# Side-chain replacements in a minibinder for a Bacteroidota HMA domain protein

A leucine flanked by lysines marks this site on the target, an HMA domain-containing protein from Bacteroidota. All structures and binding effects described here come from models, and none has been measured.

Target sequence: MKKLILAALLALPFATLAGPKQTVKIKTSAICEMCKERIEKNLALSKGISKSDLDLKDKTISVEYNPKKTDVAAIKRAIAEVGYDADEVVADSKSYEKLPSCCKKGAAATAHN

Starting minibinder, 93 residues: SLWDLSDEELRRLAERGLRMPIRAMLEEELREDEEDMRRMRRYRREIEREQRENPHGGEPFREEMERRMRMLRRRIRDIEREYREARRMLRAL

A model of the two together, with the target as the first chain:
């Protein structure tokens, strides 16, 4: 038992000299540049996030993170807390209601607001 | 995890030949914390600039800037705590 734990500790830092960062892609309900900025800035303040980039074409955000400091569930919660769906995690209703009308679900792409 | 170990437990692992791997992990943590702190300081300056450039911003703007500043201050305290702990552990090796 202790030998296996010690081996796991050694393997992680030695095998990943560039660090243990991972990337996840999450589908969001973002529809505009304001949505992108709001999500990306909130993630920038979250523990363990080094980069994020939301692609508005498919509404998918790529998030680079340190799994020793955060996890995918926490990342999804951070997106939801500023008013956007994150895969199966539904947006926080209070935060969603505070979004500008042009950022709410059902806004037409041609509305541009 | 490594962060839960007492100084005595760390010394025992170091004596079992794990000193150098543990040192490498702690030094990486210090580098990550320094990079995180640089990002937080940059973001702090950005928030302060937006507040200066929008002195008549409405309540939603003011509430959002205050929320970001609160998150930022919490992150800075957490980073400083992590940094101090990693340095303490390096000294105990």
């Amino acid at each position: 038992m202790k030998k296996l734990i010690l081996a796991a500790l050694l393997a992680l830092p030695f095998a990943t000299l560039a660090g243990p960062k991972q990337t996840v892609k999450i589908k969001t309900s973002a529809i505009c540049e304001m949505c992108k900025e709001r999500i990306e800035k909130n993630l920038a303040l979250s523990k363990g996030i080094s980069k994020s980039d939301l692609d508005l074409k498919d509404k998918t955000i790529s998030v680079e993170y340190n799994p020793k400091k955060t996890d995918v569930a926490a990342i999804k919660r951070a997106i939801a807390e500023v008013g956007y769906d994150a895969d199966e995690v539904v947006a926080d209703s209070k935060s969603y209601e505070k979004l500008p009308s042009c950022c709410k679900k059902g806004a037409a792409a041609t509305a541009h607001n | 995890s490594l962060w839960d170990l007492s100084d005595e437990e760390l010394r025992r692992l170091a004596e079992r030949g794990l000193r150098m791997p543990i040192r490498a992990m702690l030094e990486e943590e210090l580098r990550e914390d320094e990079e995180d702190m640089r990002r937080m300081r940059r973001y702090r300056r950005e928030i302060e600039r937006e507040q200066r450039e929008n002195p008549h911003g409405g309540e939603p703007f003011r509430e959002e800037m205050e929320r970001r500043m609160r998150m930022l201050r919490r992150r800075i305290r957490d980073i400083e705590r992590e940094y101090r702990e990693a340095r303490r552990m390096l000294r105990a090796l």

That leucine is the target's Leu45, initially covered by binder residues Tyr43, Met71 and Leu72. Nearby, acidic binder side chains pair with the target's Arg38, Lys41, Lys47 and Lys69. Every replacement is made in the binder, and each variant is built from and compared with the best design so far.

## 1. p.Pro21Lys and p.Asp33Ser

In the second helix, Pro21 has no lasting target contact, while Asp33 forms a salt bridge with the target's Lys69. Computed binding is essentially unchanged, and the starting design stays.

Ser33 gives up the bridge and Lys21 grazes target Pro13. The binder shifts, bringing its Leu2 and Trp3 against the target's N-terminal segment, which may offset the loss.

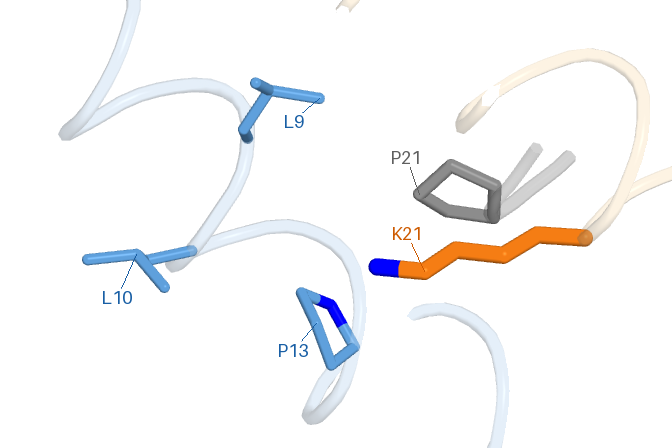
p.Pro21Lys with target Leu9, Leu10 and Pro13, showing the old side chain in gray, the new one in orange and target residues in blue. These views use one predicted model apiece and draw its polar contacts as dashes; the text follows the consensus of the predictions, so the two can differ.

## 2. p.Met40Val and p.Met71Val

Met40, in the second helix, brushes target Ala44 and Leu45. Met71, in the third, rests against target Asn42 and Leu45. The variant is predicted to bind worse and is dropped.

The model cannot place it reliably. Short, branched valine may lack methionine's reach and suits helices less well, but either replacement could be responsible.

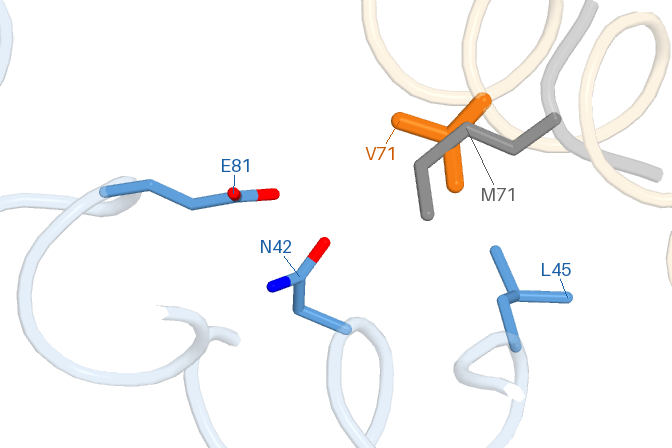
p.Met71Val with target Asn42, Leu45 and Glu81.

## 3. p.Met25Glu and p.Leu72Ala

Met25, in the second helix, makes no consistent contact, and Leu72, in the third, lies against target Leu45. The modelled interaction gets stronger, so both replacements are carried forward.

Glu25 forms a salt bridge with target Lys68, while Ala72 only skims Leu45. In a shifted pose, binder Met40 settles onto Leu45 and binder Leu13 meets target Ile5. Both charge pairing and repacking could contribute.

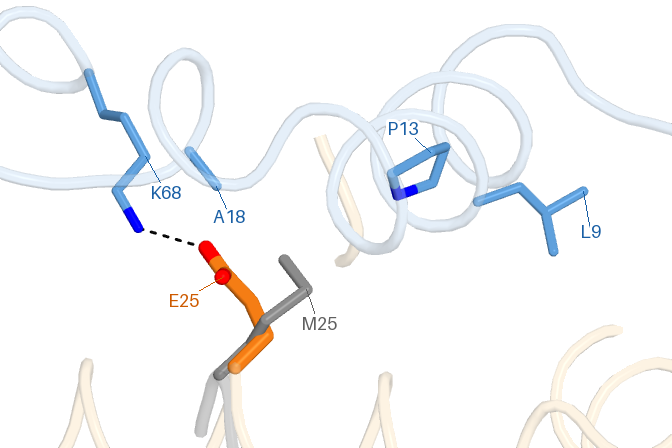
p.Met25Glu with target Leu9, Pro13, Ala18 and Lys68.

## 4. p.Tyr43Trp and p.Arg75Lys

Tyr43 covers target Ala44 and Leu45 from the second helix, while Arg75 leans on target Leu45 and Lys47 from the third. Computed binding goes down sharply, and neither replacement is kept.

No dependable binding geometry emerges. Tryptophan may be too bulky here, or lysine may not reproduce arginine's packing.

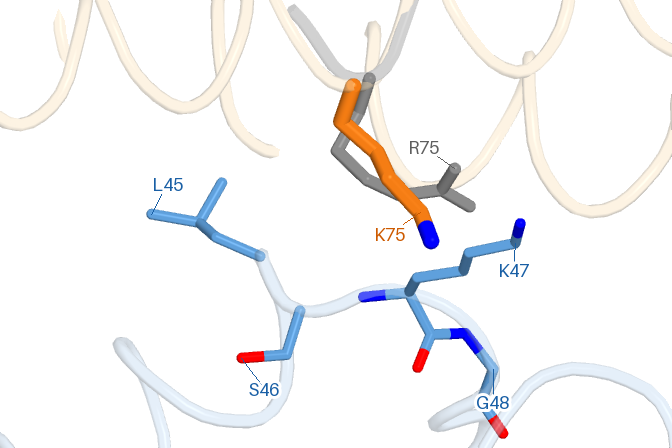
p.Arg75Lys, overlaid on the earlier design's pose, with target Leu45, Ser46, Lys47 and Gly48.

## 5. p.Glu25Asp, p.Glu29Asp and p.Arg68Lys

Glu25 pairs with target Lys68, and Glu29 just reaches target Lys69. The binder's Arg68 bridges to target Glu37 and lies along Lys41 and Leu45. This variant is expected to be a much weaker binder and is discarded.

Its placement is uncertain. Every charge is preserved but every side chain is shorter, suggesting that reach or shape matters somewhere among these positions.

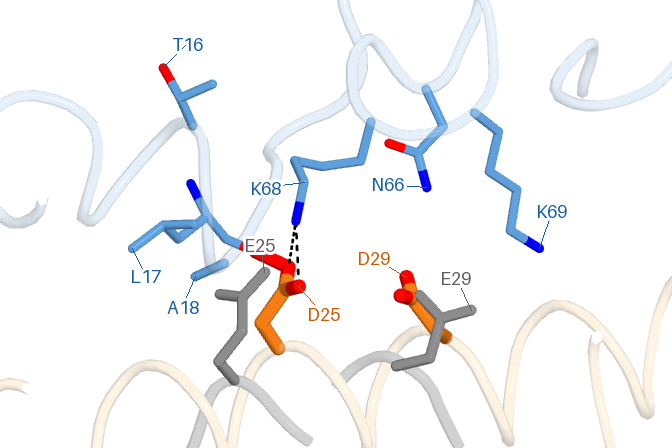
p.Glu25Asp and p.Glu29Asp with target residues including Asn66, Lys68 and Lys69.

## 6. p.Leu5Ile, p.Glu28Gln and p.Arg68Leu

Leu5, in a loop, touches target Ile5, and Glu28 has no regular partner. Arg68 contacts target Glu37, Lys41 and Leu45. The variant is about level by the score and is not adopted.

The pose moves, with neither binder Ile5 nor Gln28 holding a contact. Leu68 retains only the packing against target Leu45, so the Glu37 bridge appears dispensable in this combination.

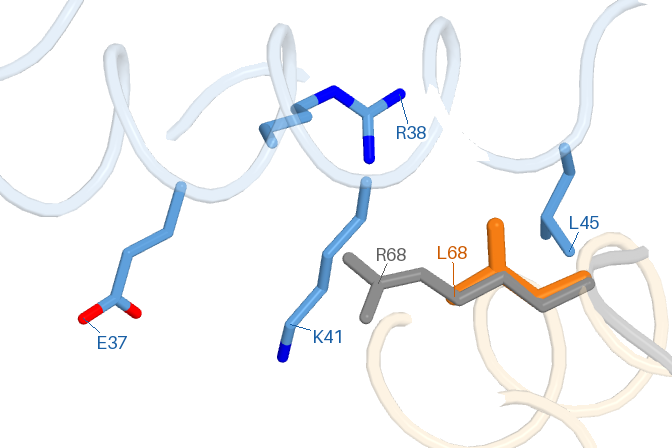
p.Arg68Leu with target Glu37, Arg38, Lys41 and Leu45.

## 7. p.Glu25Ile and p.Tyr43Ile

Glu25 bridges to target Lys68, and Tyr43 sits over target Ala44 and Leu45. Predicted binding holds roughly steady, leaving the best design so far in place.

Ile25 loses the bridge, and the binder shifts out of contact with target Ile5 and Leu9. Ile43 still covers Ala44 and Leu45, suggesting that this patch does not require an aromatic ring.

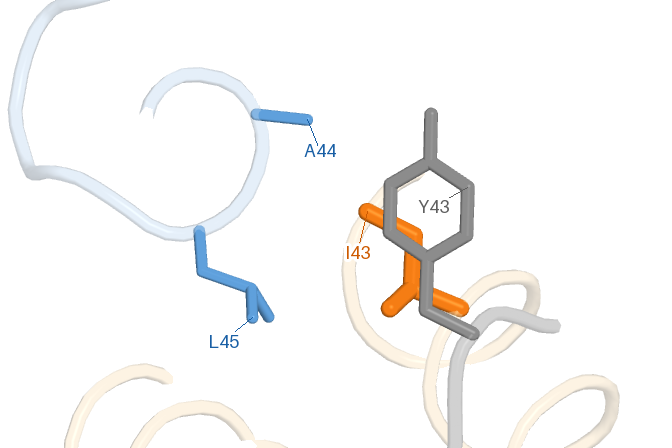
p.Tyr43Ile with target Ala44 and Leu45.

## 8. p.Arg39Asp, p.Arg67Leu and p.Arg75Tyr

Arg39 grazes target Ile49, Arg67 hydrogen-bonds to target Asn42, and Arg75 lies against target Leu45 and Lys47. The modelled interaction gets far weaker, and the variant is set aside.

The model finds no trustworthy arrangement. Leucine's side chain cannot hydrogen-bond to Asn42, a plausible cost, though the other replacements may matter as much.

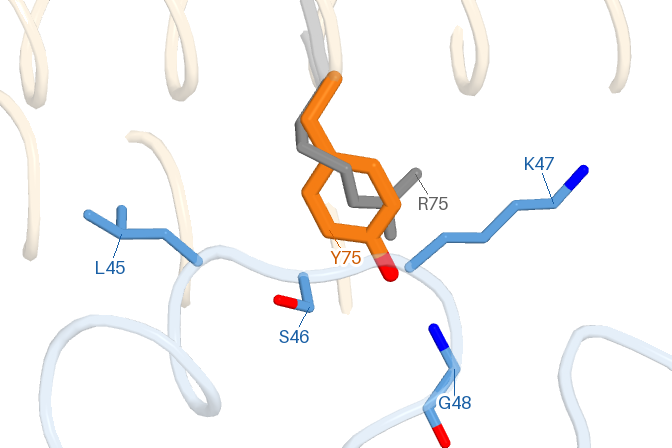
p.Arg75Tyr, superimposed on the earlier design's pose, with target Leu45, Ser46, Lys47 and Gly48.

## 9. p.Glu64Asp

Glu64, in the third helix, now makes only glancing contact with target Arg38. The variant is inferior by the score, so glutamate stays.

Asp64 touches Arg38 just as lightly, and the contacts do not explain the decline. Aspartate's lower helix propensity is one possibility.

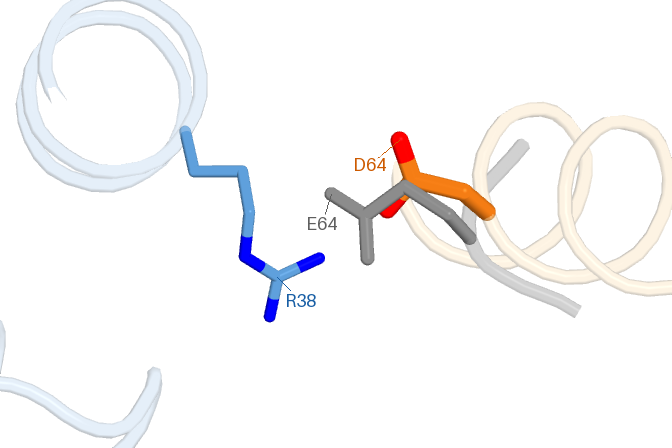
p.Glu64Asp with target Arg38.

## 10. p.Met40Trp and p.Arg67Thr

Met40 rests on target Leu45, and Arg67 donates a hydrogen bond to target Asn42. The variant is predicted to bind far worse and is dropped.

It has no reliable docked position. A rigid indole may fit poorly where flexible methionine sits, and threonine is probably too short to reach Asn42. The two effects cannot be separated.

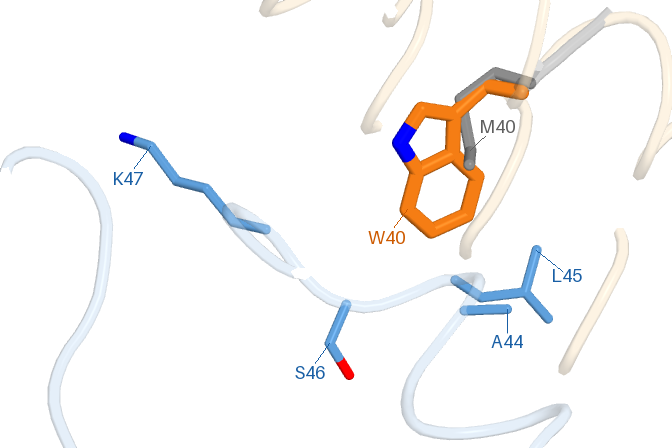
p.Met40Trp, placed on the earlier design's pose, with target Ala44, Leu45, Ser46 and Lys47.

## 11. p.Tyr43His

Tyr43 lies over target Ala44 and Leu45. With histidine there, computed binding goes up, and the variant becomes the best design so far.

His43 covers the same residues. Binder Arg39 now rests on target Ser50, while binder Glu32 loses its bridge to target Lys69. This lone replacement earns the credit, perhaps because a smaller ring lets the helix seat more comfortably.

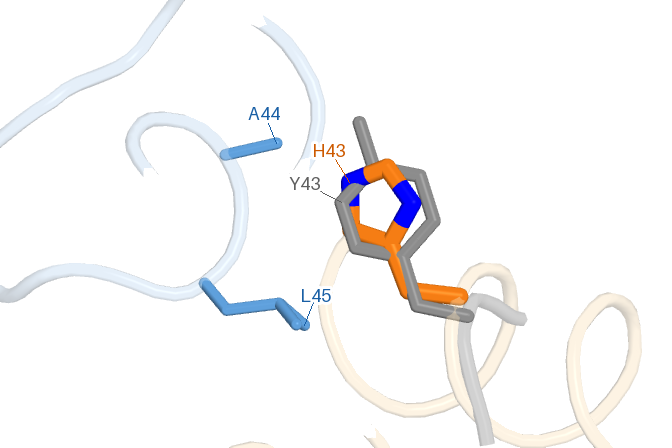
p.Tyr43His with target Ala44 and Leu45.

## 12. p.Trp3Met, p.Leu18Phe and p.Arg75Leu

Trp3, in a loop, touches target Met1 and Lys2, while Leu18 has no persistent contact. Arg75 lies against target Leu45 and Lys47. The variant is expected to be a stronger binder, and all three replacements are carried forward.

Met3 and Phe18 hold no target contact, and Leu75 nestles against target Ser46 and Lys47. The pose shifts, adding bridges from binder Glu29 and Glu82 to target Lys69, and from Glu32 to target Lys68. Removing a positive charge beside Lys47 may help, although p.Arg75Leu is not tested alone.

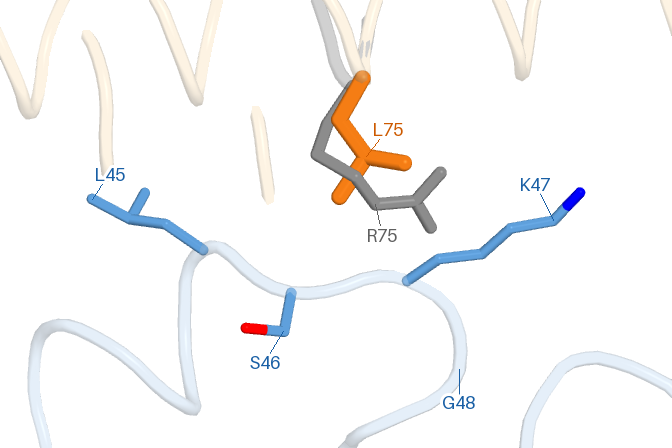
p.Arg75Leu with target Leu45, Ser46, Lys47 and Gly48.

## 13. p.Glu25Arg, p.Glu28Leu and p.Met71Gln

Glu25 pairs with target Lys68, Glu28 has no stable partner, and Met71 presses against target Leu45. Computed binding goes down steeply, and the variant is discarded.

Arg25 puts positive charge beside Lys68. Leu28 meets target Ala18, and Gln71 stays against Leu45, hydrogen-bonding to its backbone. However, binder Glu29, His43 and Arg67 lose their contacts with target Lys69, Leu45 and Asn42, respectively. Repulsion and disturbed packing probably outweigh the gains.

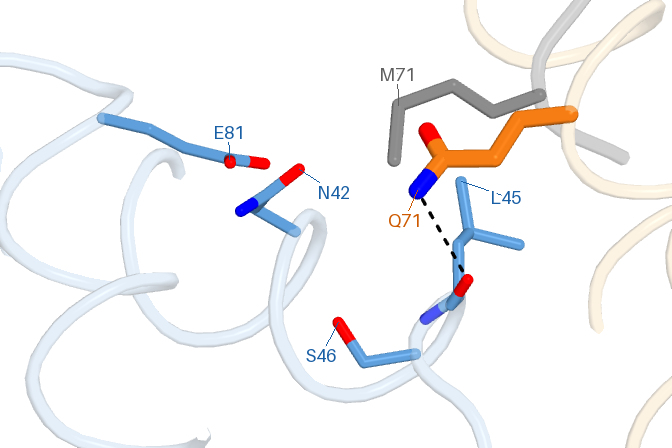
p.Met71Gln with target Asn42, Leu45, Ser46 and Glu81.

## 14. p.Glu28Trp

Glu28, in the second helix, makes no sustained target contact. The modelled interaction is about as strong with tryptophan, which is not retained.

Trp28 lies against target Ala18. As the binder shifts, its Glu32 trades target Lys68 for Lys21, and its Glu29 releases target Lys69. The gains and losses seem to cancel.

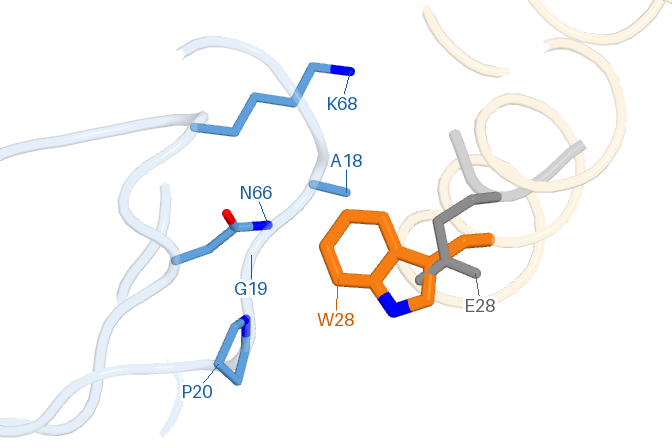
p.Glu28Trp with target Ala18, Gly19, Pro20, Asn66 and Lys68.

## 15. p.Glu15Asp

Glu15, in the first helix, does not engage the target. The variant is predicted to bind about equally well, and glutamate stays.

Asp15 also lacks a partner, which probably explains why shortening this acid matters little.

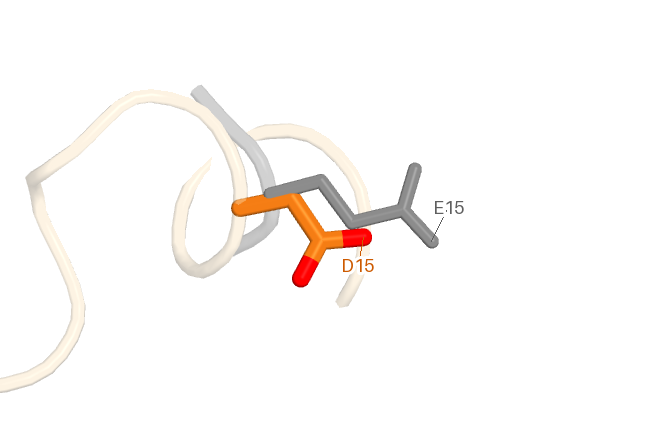
p.Glu15Asp, with no target residue near enough to draw.

## 16. p.Glu64Met

Glu64 skims target Arg38. Computed binding hardly changes, and the replacement is not taken up.

Met64 skims Arg38 too, in a shifted pose. Alongside the earlier aspartate result, this suggests that length or helix preference matters more than charge here.

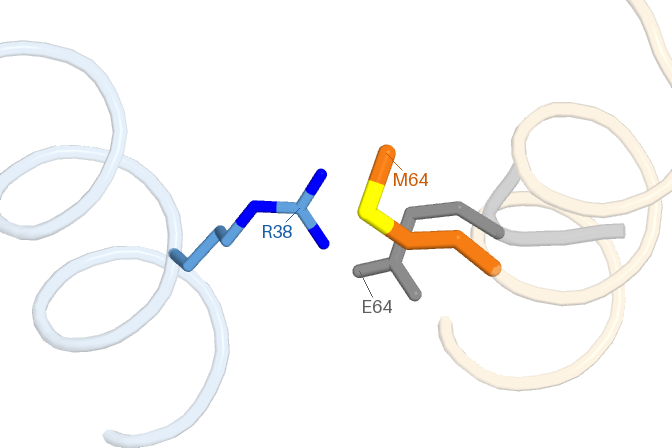
p.Glu64Met with target Arg38.

## 17. p.Glu29Lys and p.Arg68Phe

Glu29 bridges to target Lys69, while Arg68 pairs with target Glu37 and lies along Lys41 and Leu45. The variant is expected to be a weaker binder and is dropped.

Phe68 contacts target Lys41, Asn42 and Leu45 but cannot pair with Glu37. Lys29 faces the like-charged Lys69, and binder Glu25 and Glu82 lose their bridges to the target's lysines. Since an earlier variant tolerates leucine at position 68, the charge reversal is the likelier cause, though it is not isolated.

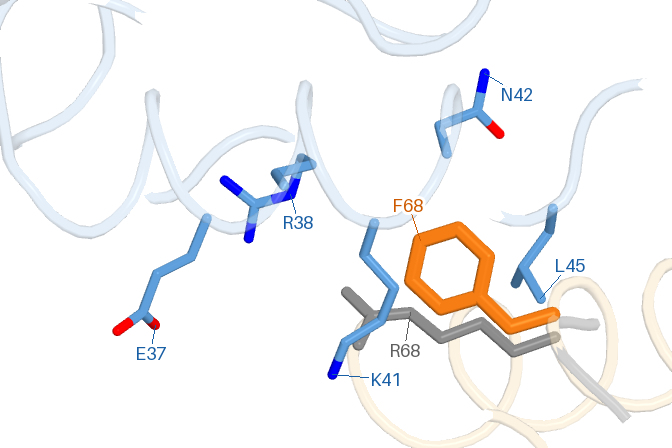
p.Arg68Phe with target Glu37, Arg38, Lys41, Asn42 and Leu45.

## What the predictions favor

The overall best is variant 12, which carries p.Trp3Met, p.Leu18Phe, p.Met25Glu, p.Tyr43His, p.Leu72Ala and p.Arg75Leu. It is predicted to bind far better than the starting design, with a confidently modelled interface.

Final sequence: SLMDLSDEELRRLAERGFRMPIRAELEEELREDEEDMRRMRRHRREIEREQRENPHGGEPFREEMERRMRMARRLIRDIEREYREARRMLRAL

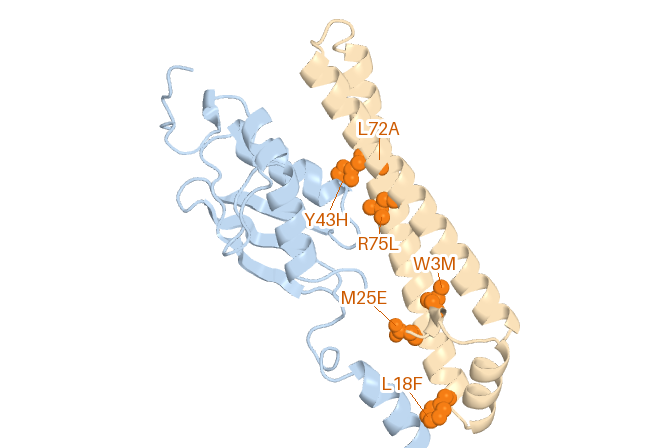
The final complex, with the target in pale blue, the binder in pale orange and side chains that differ from the start as orange spheres.

The predictions favor snug cover for target Leu45, supplied by binder Met40, His43, Ile47, Met71 and the stem of Arg68. A compact ring suits position 43, and leucine at 75 fits beside target Ser46 and Lys47. Binder Arg67 provides a long hydrogen-bond donor for target Asn42, and Arg39 rests on target Ser50.

Around this core, the models favor acids facing the target's lysines. Binder Glu25 and Glu32 meet Lys68, Glu29, Asp33 and Asp36 meet Lys69, Glu46 meets Lys41, and Glu82 reaches both Lys47 and Lys69. Individual bridges can be lost with little predicted cost.

The predictions argue against aspartate at binder position 64. With less certainty, because these replacements come in combinations, they also disfavor positive charge at 25 or 29, tryptophan at 40 or 43, valine at 40 or 71, and the loss of Arg67.